The surface this nanobody covers is a small patch on the putative copper-exporting P-type ATPase A from Methanosarcinaceae, shown here as what may be a single domain. A loop carrying methionine and cysteine runs into the start of a helix, next to the end of a second helix. All structures and binding outcomes below are computational estimates, and none has been measured.

Target sequence: MTQEIININGMMCGHCQATVEKAIKAVKGVKNVKVDLEKKQAAVEYDDAATDMSKIKKAVTDAGYEVVV

Starting nanobody: QVQLQESGGGLVQAGGSLRLSCAASGRTSDIDVMGWFRQAPGKEREFVATVAVSDGDIVYADFVKGRFTLSRDNAKNMVYLQMNSLKPEDTAVYYCGALSWNPSLRPPRNEFYWGQGTQVTVSS

Here is the predicted structure of the unmutated complex.
């Protein structure tokens, strides 16, 4: 079980938070996600045998939010 | 592509009320979320209240605690913030913000549009 932080631009409100949490949670292998609007971060817990950060980051960008590299 | 104009700010005593208005113009059909944000001196801009255009769902920040009410007039592309029981801690510049999908960006992404802001000052 792997825990990672993603820095994400463009999340300014509760609707943004809900959208990003939903998008990350829909990725198979993701166990938990928590978005912090003040820190502009998503804390993600996932099974690295089932998925990876590349797929999780793609879910964020497909939802219309920018991953900070 | 989206222009926002706030009004209704001013100076009030603690416990008082103000009503903020925001008019959207330009490409308003692409607005997904609209609402209010604030920025106090030395602090980052923080979310106050927003409404999803598609279903009318409203989310308030925790500090609002029932004191503020967001409403909108879809026909006029207007949102309002009724602020009651104001406290000195509510002193800030209040911004109207709108979230819209921008397919012209590379990569395409959501973009927030902001008004110029309206000052709200609450004296003790």
């Amino acid at each position: 079980m792997t825990q990672e932080i993603i820095n994400i631009n463009g999340m300014m409100c509760g609707h943004c938070q809900a959208t990003v949490e939903k998008a990350i949670k829909a990725v198979k292998g993701v166990k938990n996600v928590k978005v912090d609007l003040e820190k502009k971060q998503a804390a993600v817990e996932y099974d690295d045998a089932a998925t990876d950060m590349s797929k999780i980051k793609k879910a964020v960008t497909d939802a219309g939010y920018e991953v900070v590299v | 592509q989206v222009q926002l104009q706030e009004s209704g700010g001013g100076l009030v005593q603690a416990g008082g009320s103000l009503r903020l208005s925001c008019a959207a113009s330009g490409r308003t059909s692409d607005i997904d979320v609209m609402g209010w944000f604030r920025q106090a001196p030395g602090k980052e801009r923080e979310f106050v209240a927003t409404v999803a255009v598609s279903d009318g769902d409203i989310v308030y920040a925790d500090f609002v605690k029932g004191r503020f009410t967001l409403s909108r007039d879809n026909a006029k592309n207007m949102v309002y913030l009724q602020m009651n029981s104001l406290k000195p801690e509510d002193t800030a510049v209040y911004y109207c913000g709108a979230l819209s999908w921008n397919p012209s960006l590379r990569p395409p992404r959501n973009e927030f549009y902001w008004g110029q802001g309206t000052q709200v000052t609450v004296s003790s």

Numbering is sequential along each chain, with no antibody scheme. The patch consists mainly of target residues G10 to C16 and T61 to Y65. In the starting model, the nanobody's V33 (CDR1) and T50, A52, D57 and V59 (CDR2) surround target H15. Its framework residues F37, F47 and W114 cover target M12 to G14, while CDR3 reaches target M12, C16, A63 and G64.

Every swap is made in the nanobody. Each mutant is built on and compared with the current lead, the best design so far, beginning with the starting sequence.

## Mutant 1

W101Y/N110P is disfavored by the calculation. In the starting design, both CDR3 residues rest against target G64, and N110 hydrogen bonds to the backbone of target A63 and G64. The mutant has no reliable docked model. Proline lacks both asparagine's side-chain amide and a backbone NH, which may disrupt this pairing, although W101Y could also contribute.

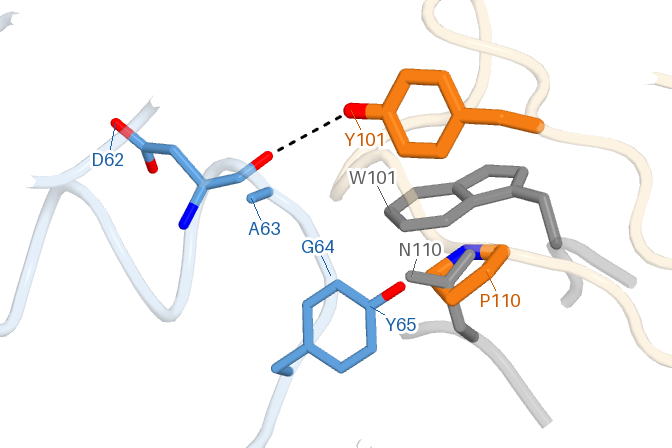
N110P and W101Y beside target D62 to Y65, with old side chains gray, new ones orange and target residues blue. In every panel, a dashed line is a polar contact in that particular model; a bond that most other predictions lack is treated as absent in the text.

## Mutant 2

With V59K/F112W, predicted affinity is higher. In CDR2, V59 touches only target H15, whereas the longer lysine also lies against G14. In CDR3, F112 covers target M12 and C16. Tryptophan keeps these contacts, extends to C13 and G10, and hydrogen bonds to the G10 backbone. Its broad ring plausibly suits the sulfur-bearing side chains, and it has an NH donor that phenylalanine lacks. The pair becomes the current lead.

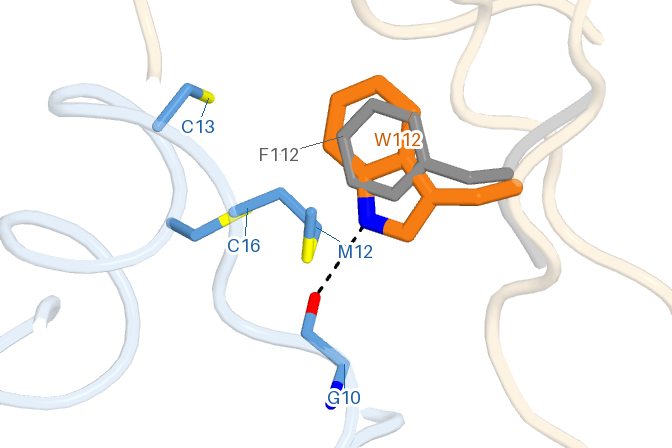
F112W with target G10, M12, C13 and C16.

## Mutant 3

A52P/W112R is predicted to bind much worse, and the model cannot place it with confidence. Arginine replaces the ring covering target M12, C13 and C16 with a flexible, charged chain. Proline may distort CDR2 where A52 meets target H15. Either swap could be responsible, and both are dropped.

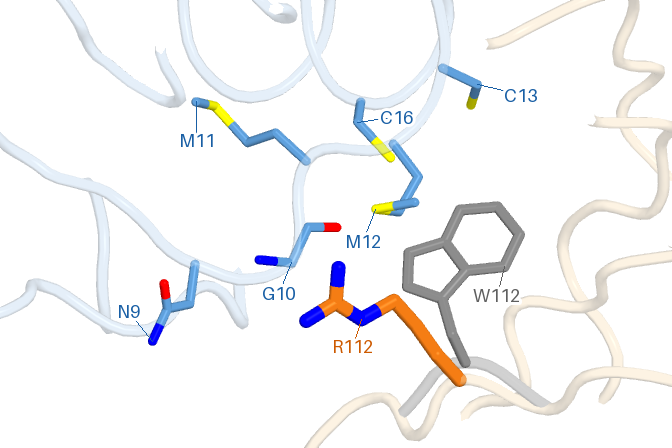
W112R near target N9 to C13 and C16, with the mutant laid onto the earlier design's pose.

## Mutant 4

The modelled interaction gets stronger with V33I/S54A/W101F/N110I. One carbon larger than valine, I33 reaches target C13 as well as H15. F101 lies against target A63 in addition to G64. I110 gives up asparagine's extra hydrogen bonds but keeps the backbone-to-backbone bond with target G64, and it packs against G10, G64 and Y65.

Position 54 in CDR2 has no lasting contact before or after, and the nanobody's R109 loses its packing on target G64. Wider nonpolar coverage is a likely reason for the gain, though no single swap can be credited. All four enter the current lead.

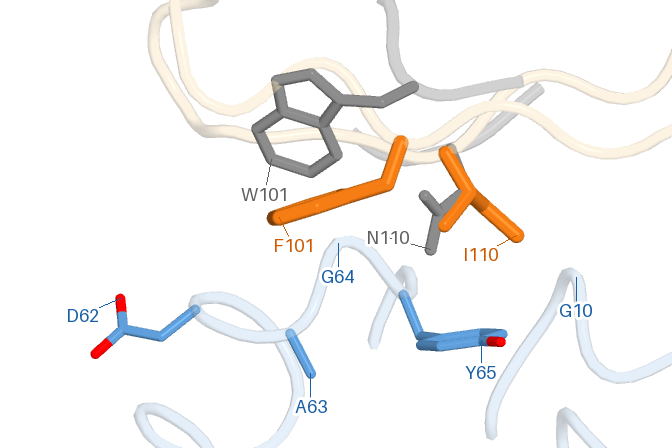
N110I and W101F with target G10 and D62 to Y65.

## Mutant 5

Predicted affinity falls with T50Y/I110Y. Y50 still touches target C13, but hydrogen bonds to the backbone of H15 in place of threonine's bond to that residue. Y110 keeps target G64 and Y65 and loses G10.

The nanobody's R109 regains target G64, but I33 loses target C13, F47 loses target G14, and a salt bridge from framework E44 to target K40 breaks. These scattered changes suggest that the bulkier rings shift the fit. The lead is unchanged.

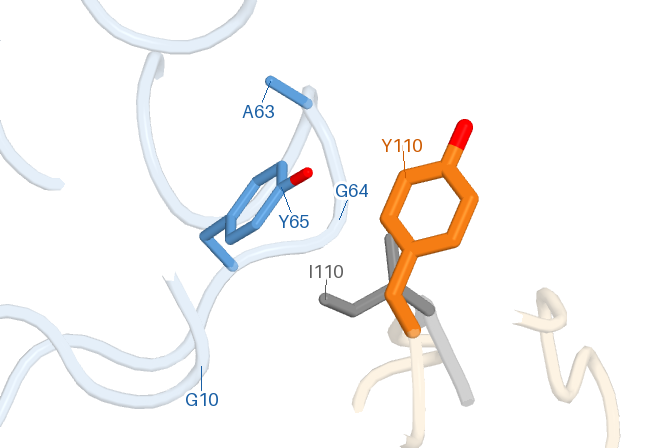
I110Y with target G10, A63, G64 and Y65.

## Mutant 6

The calculation strongly disfavors I33D/K59V/S104D/W112F, and no dependable pose emerges. The mutant undoes both swaps of mutant 2 and puts a charge where I33 packs against target C13 and H15, a setting where shedding water could be costly. S104, in CDR3, has no stable contact to lose. The lead keeps all four residues.

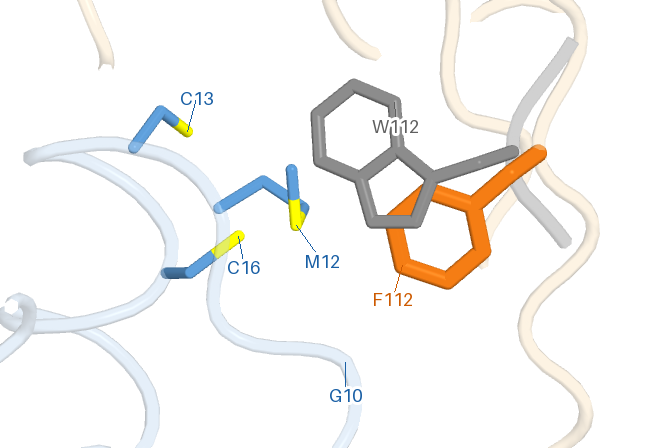
W112F near target G10, M12, C13 and C16, with the mutant laid onto the earlier design's pose.

## Mutant 7

I33V/A52L/L99P/P108I has much lower predicted affinity, and its placement is uncertain. Leucine may crowd target H15, where alanine fits. In the lead's CDR3, L99 only grazes target C16 and Y65, and P108 grazes T61, D62 and G64. Adding one proline and removing another could nevertheless reshape the loop. None of the swaps is kept.

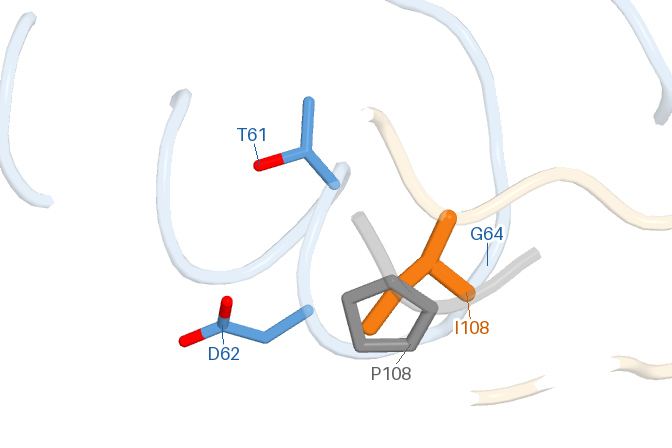
P108I with target T61, D62 and G64.

## Mutant 8

I33L/T50D/D57L/F101I makes the modelled interaction much weaker. L33 preserves the contacts with target C13 and H15. D50 gains hydrogen bonds to the backbone of target G14 and H15 but leaves C13. L57 bonds to target H15 through its backbone alone, and I101 no longer holds A63 or G64. The new hydrogen bonds apparently fail to offset these losses and the possible cost of burying a carboxylate, so the lead stands.

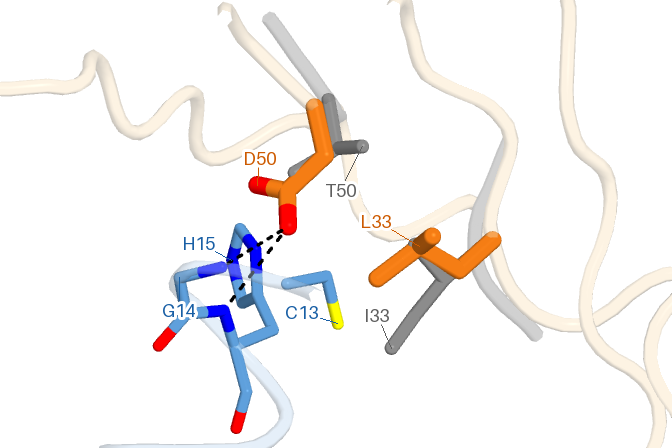
T50D and I33L with target C13, G14 and H15.

## Mutant 9

I33S/A52T is strongly disfavored by the calculation and gives no trustworthy complex. In the lead, both positions offer nonpolar surface to target H15, with I33 also touching C13. Serine removes much of that surface, while threonine adds a branch and a hydroxyl. The pocket may tolerate these changes of shape and polarity poorly, and the pair is set aside.

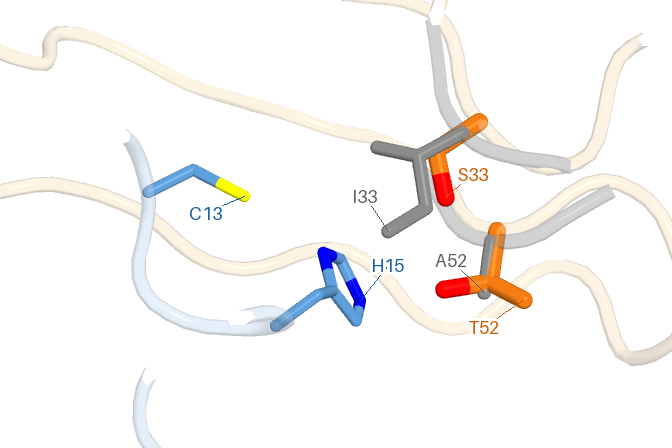
I33S and A52T near target C13 and H15, with the mutant laid onto the earlier design's pose.

## Mutant 10

Predicted affinity drops sharply with V51L/L99I. Position 51 in CDR2 only brushes target H15 in either form, and position 99 shifts its faint contacts from target C16 and Y65 to C13 and C16.

Elsewhere, framework R45 gains target M12, but I33 loses target C13, I110 loses target G10, and W112 loses its hydrogen bond to that glycine. Even conservative swaps may therefore displace the residues that do the binding. Neither is retained.

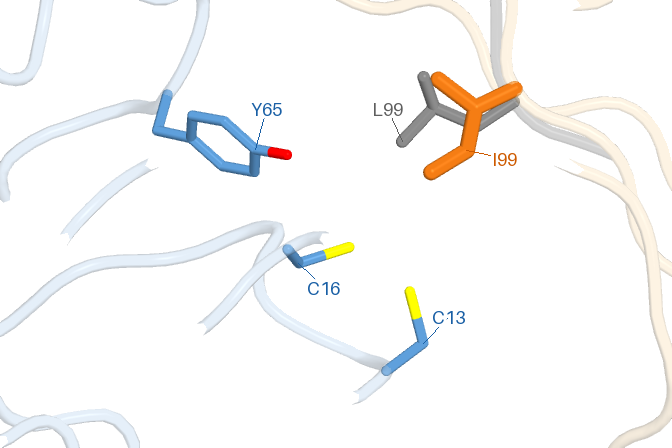
L99I with target C13, C16 and Y65.

## Mutant 11

F101E/P108H is predicted to bind worse. H108 turns a glancing contact into a hydrogen bond with the backbone of target D62, but E101 loses phenylalanine's packing against target A63 and G64. These small residues leave a shallow surface that probably suits a flat ring better than a carboxylate. The lead stays as it is.

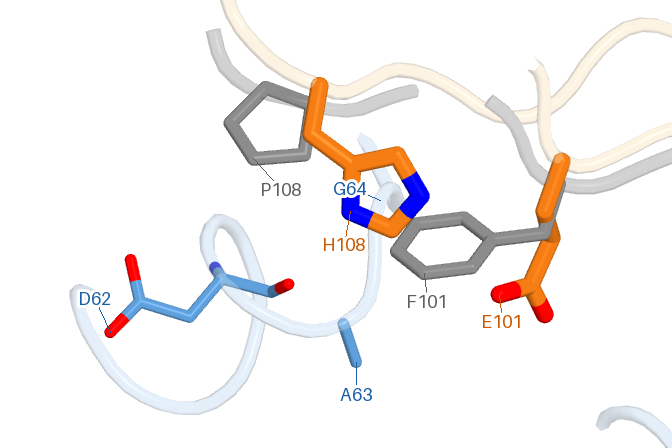
P108H and F101E with target D62, A63 and G64.

## Mutant 12

D57S/L99I/F101I/R109M is heavily disfavored in the calculation. Serine preserves both kinds of hydrogen bond to target H15, and positions 99 and 109 remain marginal to the interface. I101, however, barely reaches target A63, while I33 and W112 both lose target C13. Thinner packing is a plausible cause of the decline, and the mutant is discarded.

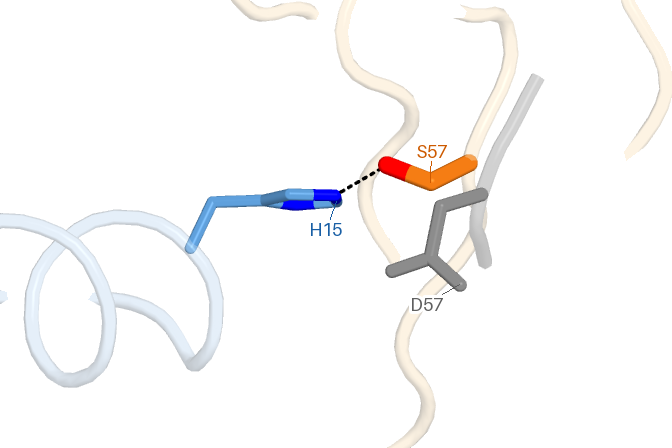
D57S with target H15.

## Mutant 13

I33V/K59V weakens the modelled interaction. Both positions return to their starting valines and still touch target H15, but V33 no longer reaches C13 and V59 no longer reaches G14. This supports the longer side chains as a pair, without showing which matters more. I33 and K59 stay.

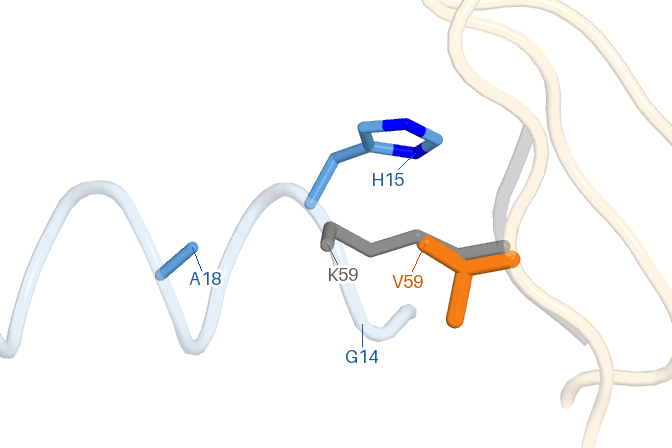
K59V with target G14, H15 and A18.

## Mutant 14

K59V/R109K/I110R/W112F is predicted to bind far worse. Here V59 keeps target G14 and H15, and position 109 still only skims G64. R110 gains a hydrogen bond to the target A63 backbone but loses the G10 contact and the backbone pairing with G64. F112 gives up target C13 and the hydrogen bond to G10.

The nanobody also loses I33 against target C13, A52 against target H15, and the E44 salt bridge to target K40. The fit seems to loosen across the patch, and the lead is retained.

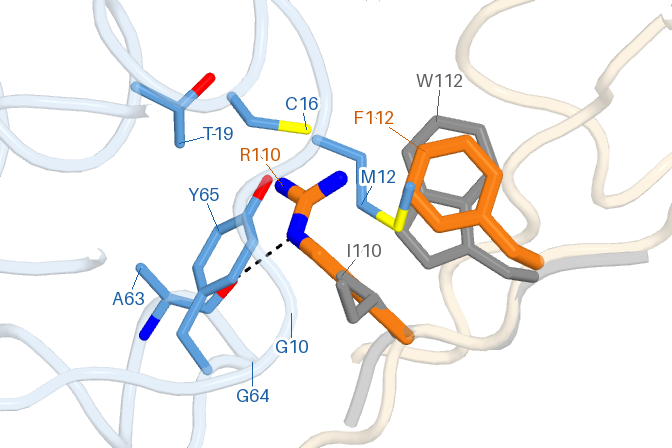
I110R and W112F with target G10, M12, C16 and A63 to Y65.

## Mutant 15

For I33L/V51A/F101L/I110P, predicted affinity is far lower and no convincing pose is found. As in mutant 1, proline at 110 removes a backbone NH at the position that pairs with target G64. The loss of the F101 ring and the two swaps near target H15 may also matter. Nothing is carried forward.

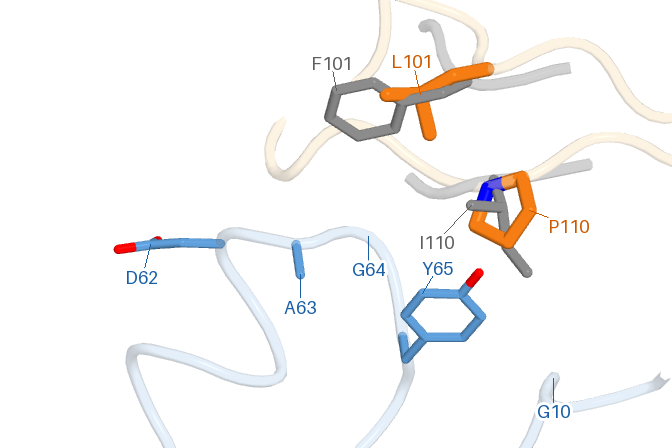
I110P and F101L with target G10 and D62 to Y65.

## Mutant 16

The modelled interaction becomes far weaker with T50S/V51S/D57L/L99Q. S50 keeps threonine's contacts with target C13 and H15, and S51 remains peripheral. L57 loses the side-chain hydrogen bond to target H15, and the E44 salt bridge to target K40 disappears. Meanwhile, Q99 gains a hydrogen bond to target Y65, and the backbone of A52 gains one to target H15. This mixed exchange does not readily explain so large a drop. The lead is unchanged.

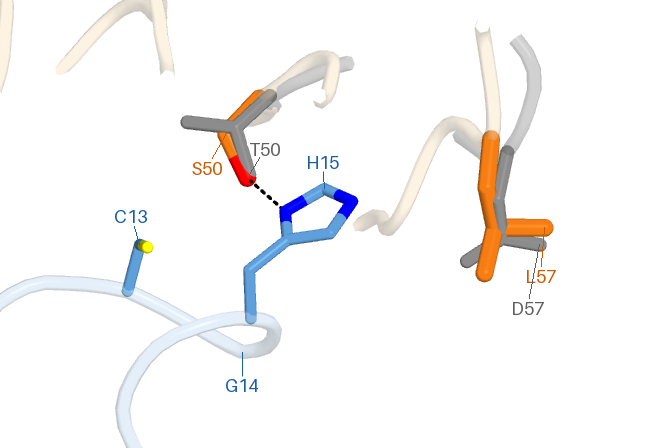
T50S and D57L with target C13, G14 and H15.

## Mutant 17

D30S/E111T is favored by the calculation. Neither position 30 in CDR1 nor position 111 in CDR3 touches the target consistently, before or after, so contacts do not explain the gain. Removing two negative charges might alter long-range electrostatics or loop shape. Both swaps join the current lead.

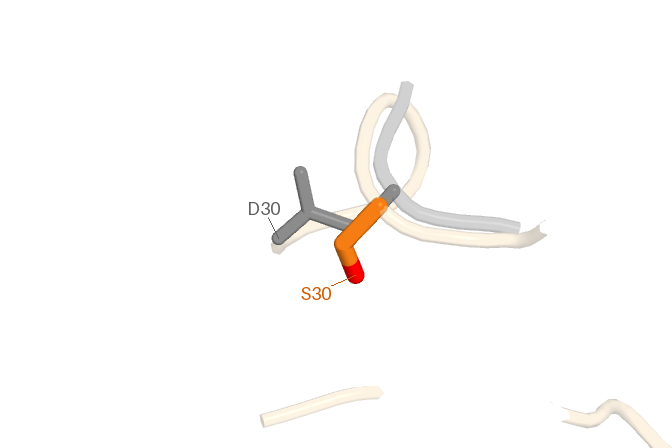
D30S, with no target residue close enough to be drawn.

## What the predictions favor

Mutant 17 is the best design overall. It carries D30S/V33I/S54A/V59K/W101F/N110I/E111T/F112W, has a confidently modelled interface, and is predicted to bind far better than the starting nanobody.

Final sequence: QVQLQESGGGLVQAGGSLRLSCAASGRTSSIDIMGWFRQAPGKEREFVATVAVADGDIKYADFVKGRFTLSRDNAKNMVYLQMNSLKPEDTAVYYCGALSFNPSLRPPRITWYWGQGTQVTVSS

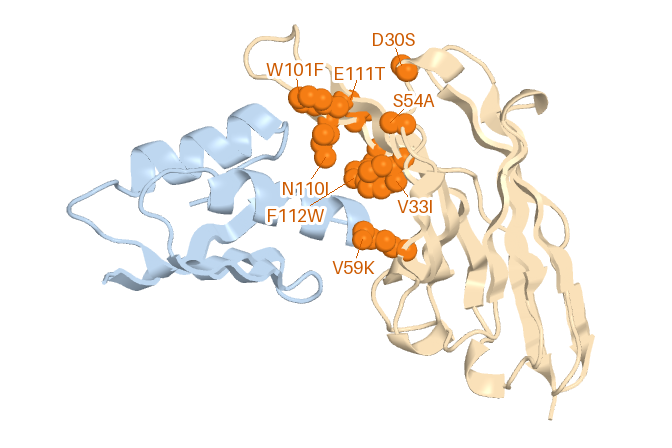
The whole final complex, with the target pale blue, the nanobody pale orange and side chains that differ from the start as orange spheres.

Around target C13 to H15, the predictions favor isoleucine at nanobody position 33, a long lysine at 59 and a small alanine at 52, with T50 and D57 hydrogen bonding to the histidine. Over target M12, C13 and C16, they favor tryptophan at 112, which also bonds to the G10 backbone. Framework F37, F47 and W114 complete this aromatic cover. Along target A63 to Y65, they favor phenylalanine at 101 and a nonpolar isoleucine at 110 whose backbone pairs with G64, while P108 rests on neighboring D62.

Most swaps are tested in groups, so the cautions are inferences. The predictions argue against proline at nanobody position 110, charged residues at 33, 101 or 112, larger side chains at 52, and changes to the seemingly peripheral V51 and L99. Above all, they favor keeping close packing across this patch over trading it for extra hydrogen bonds.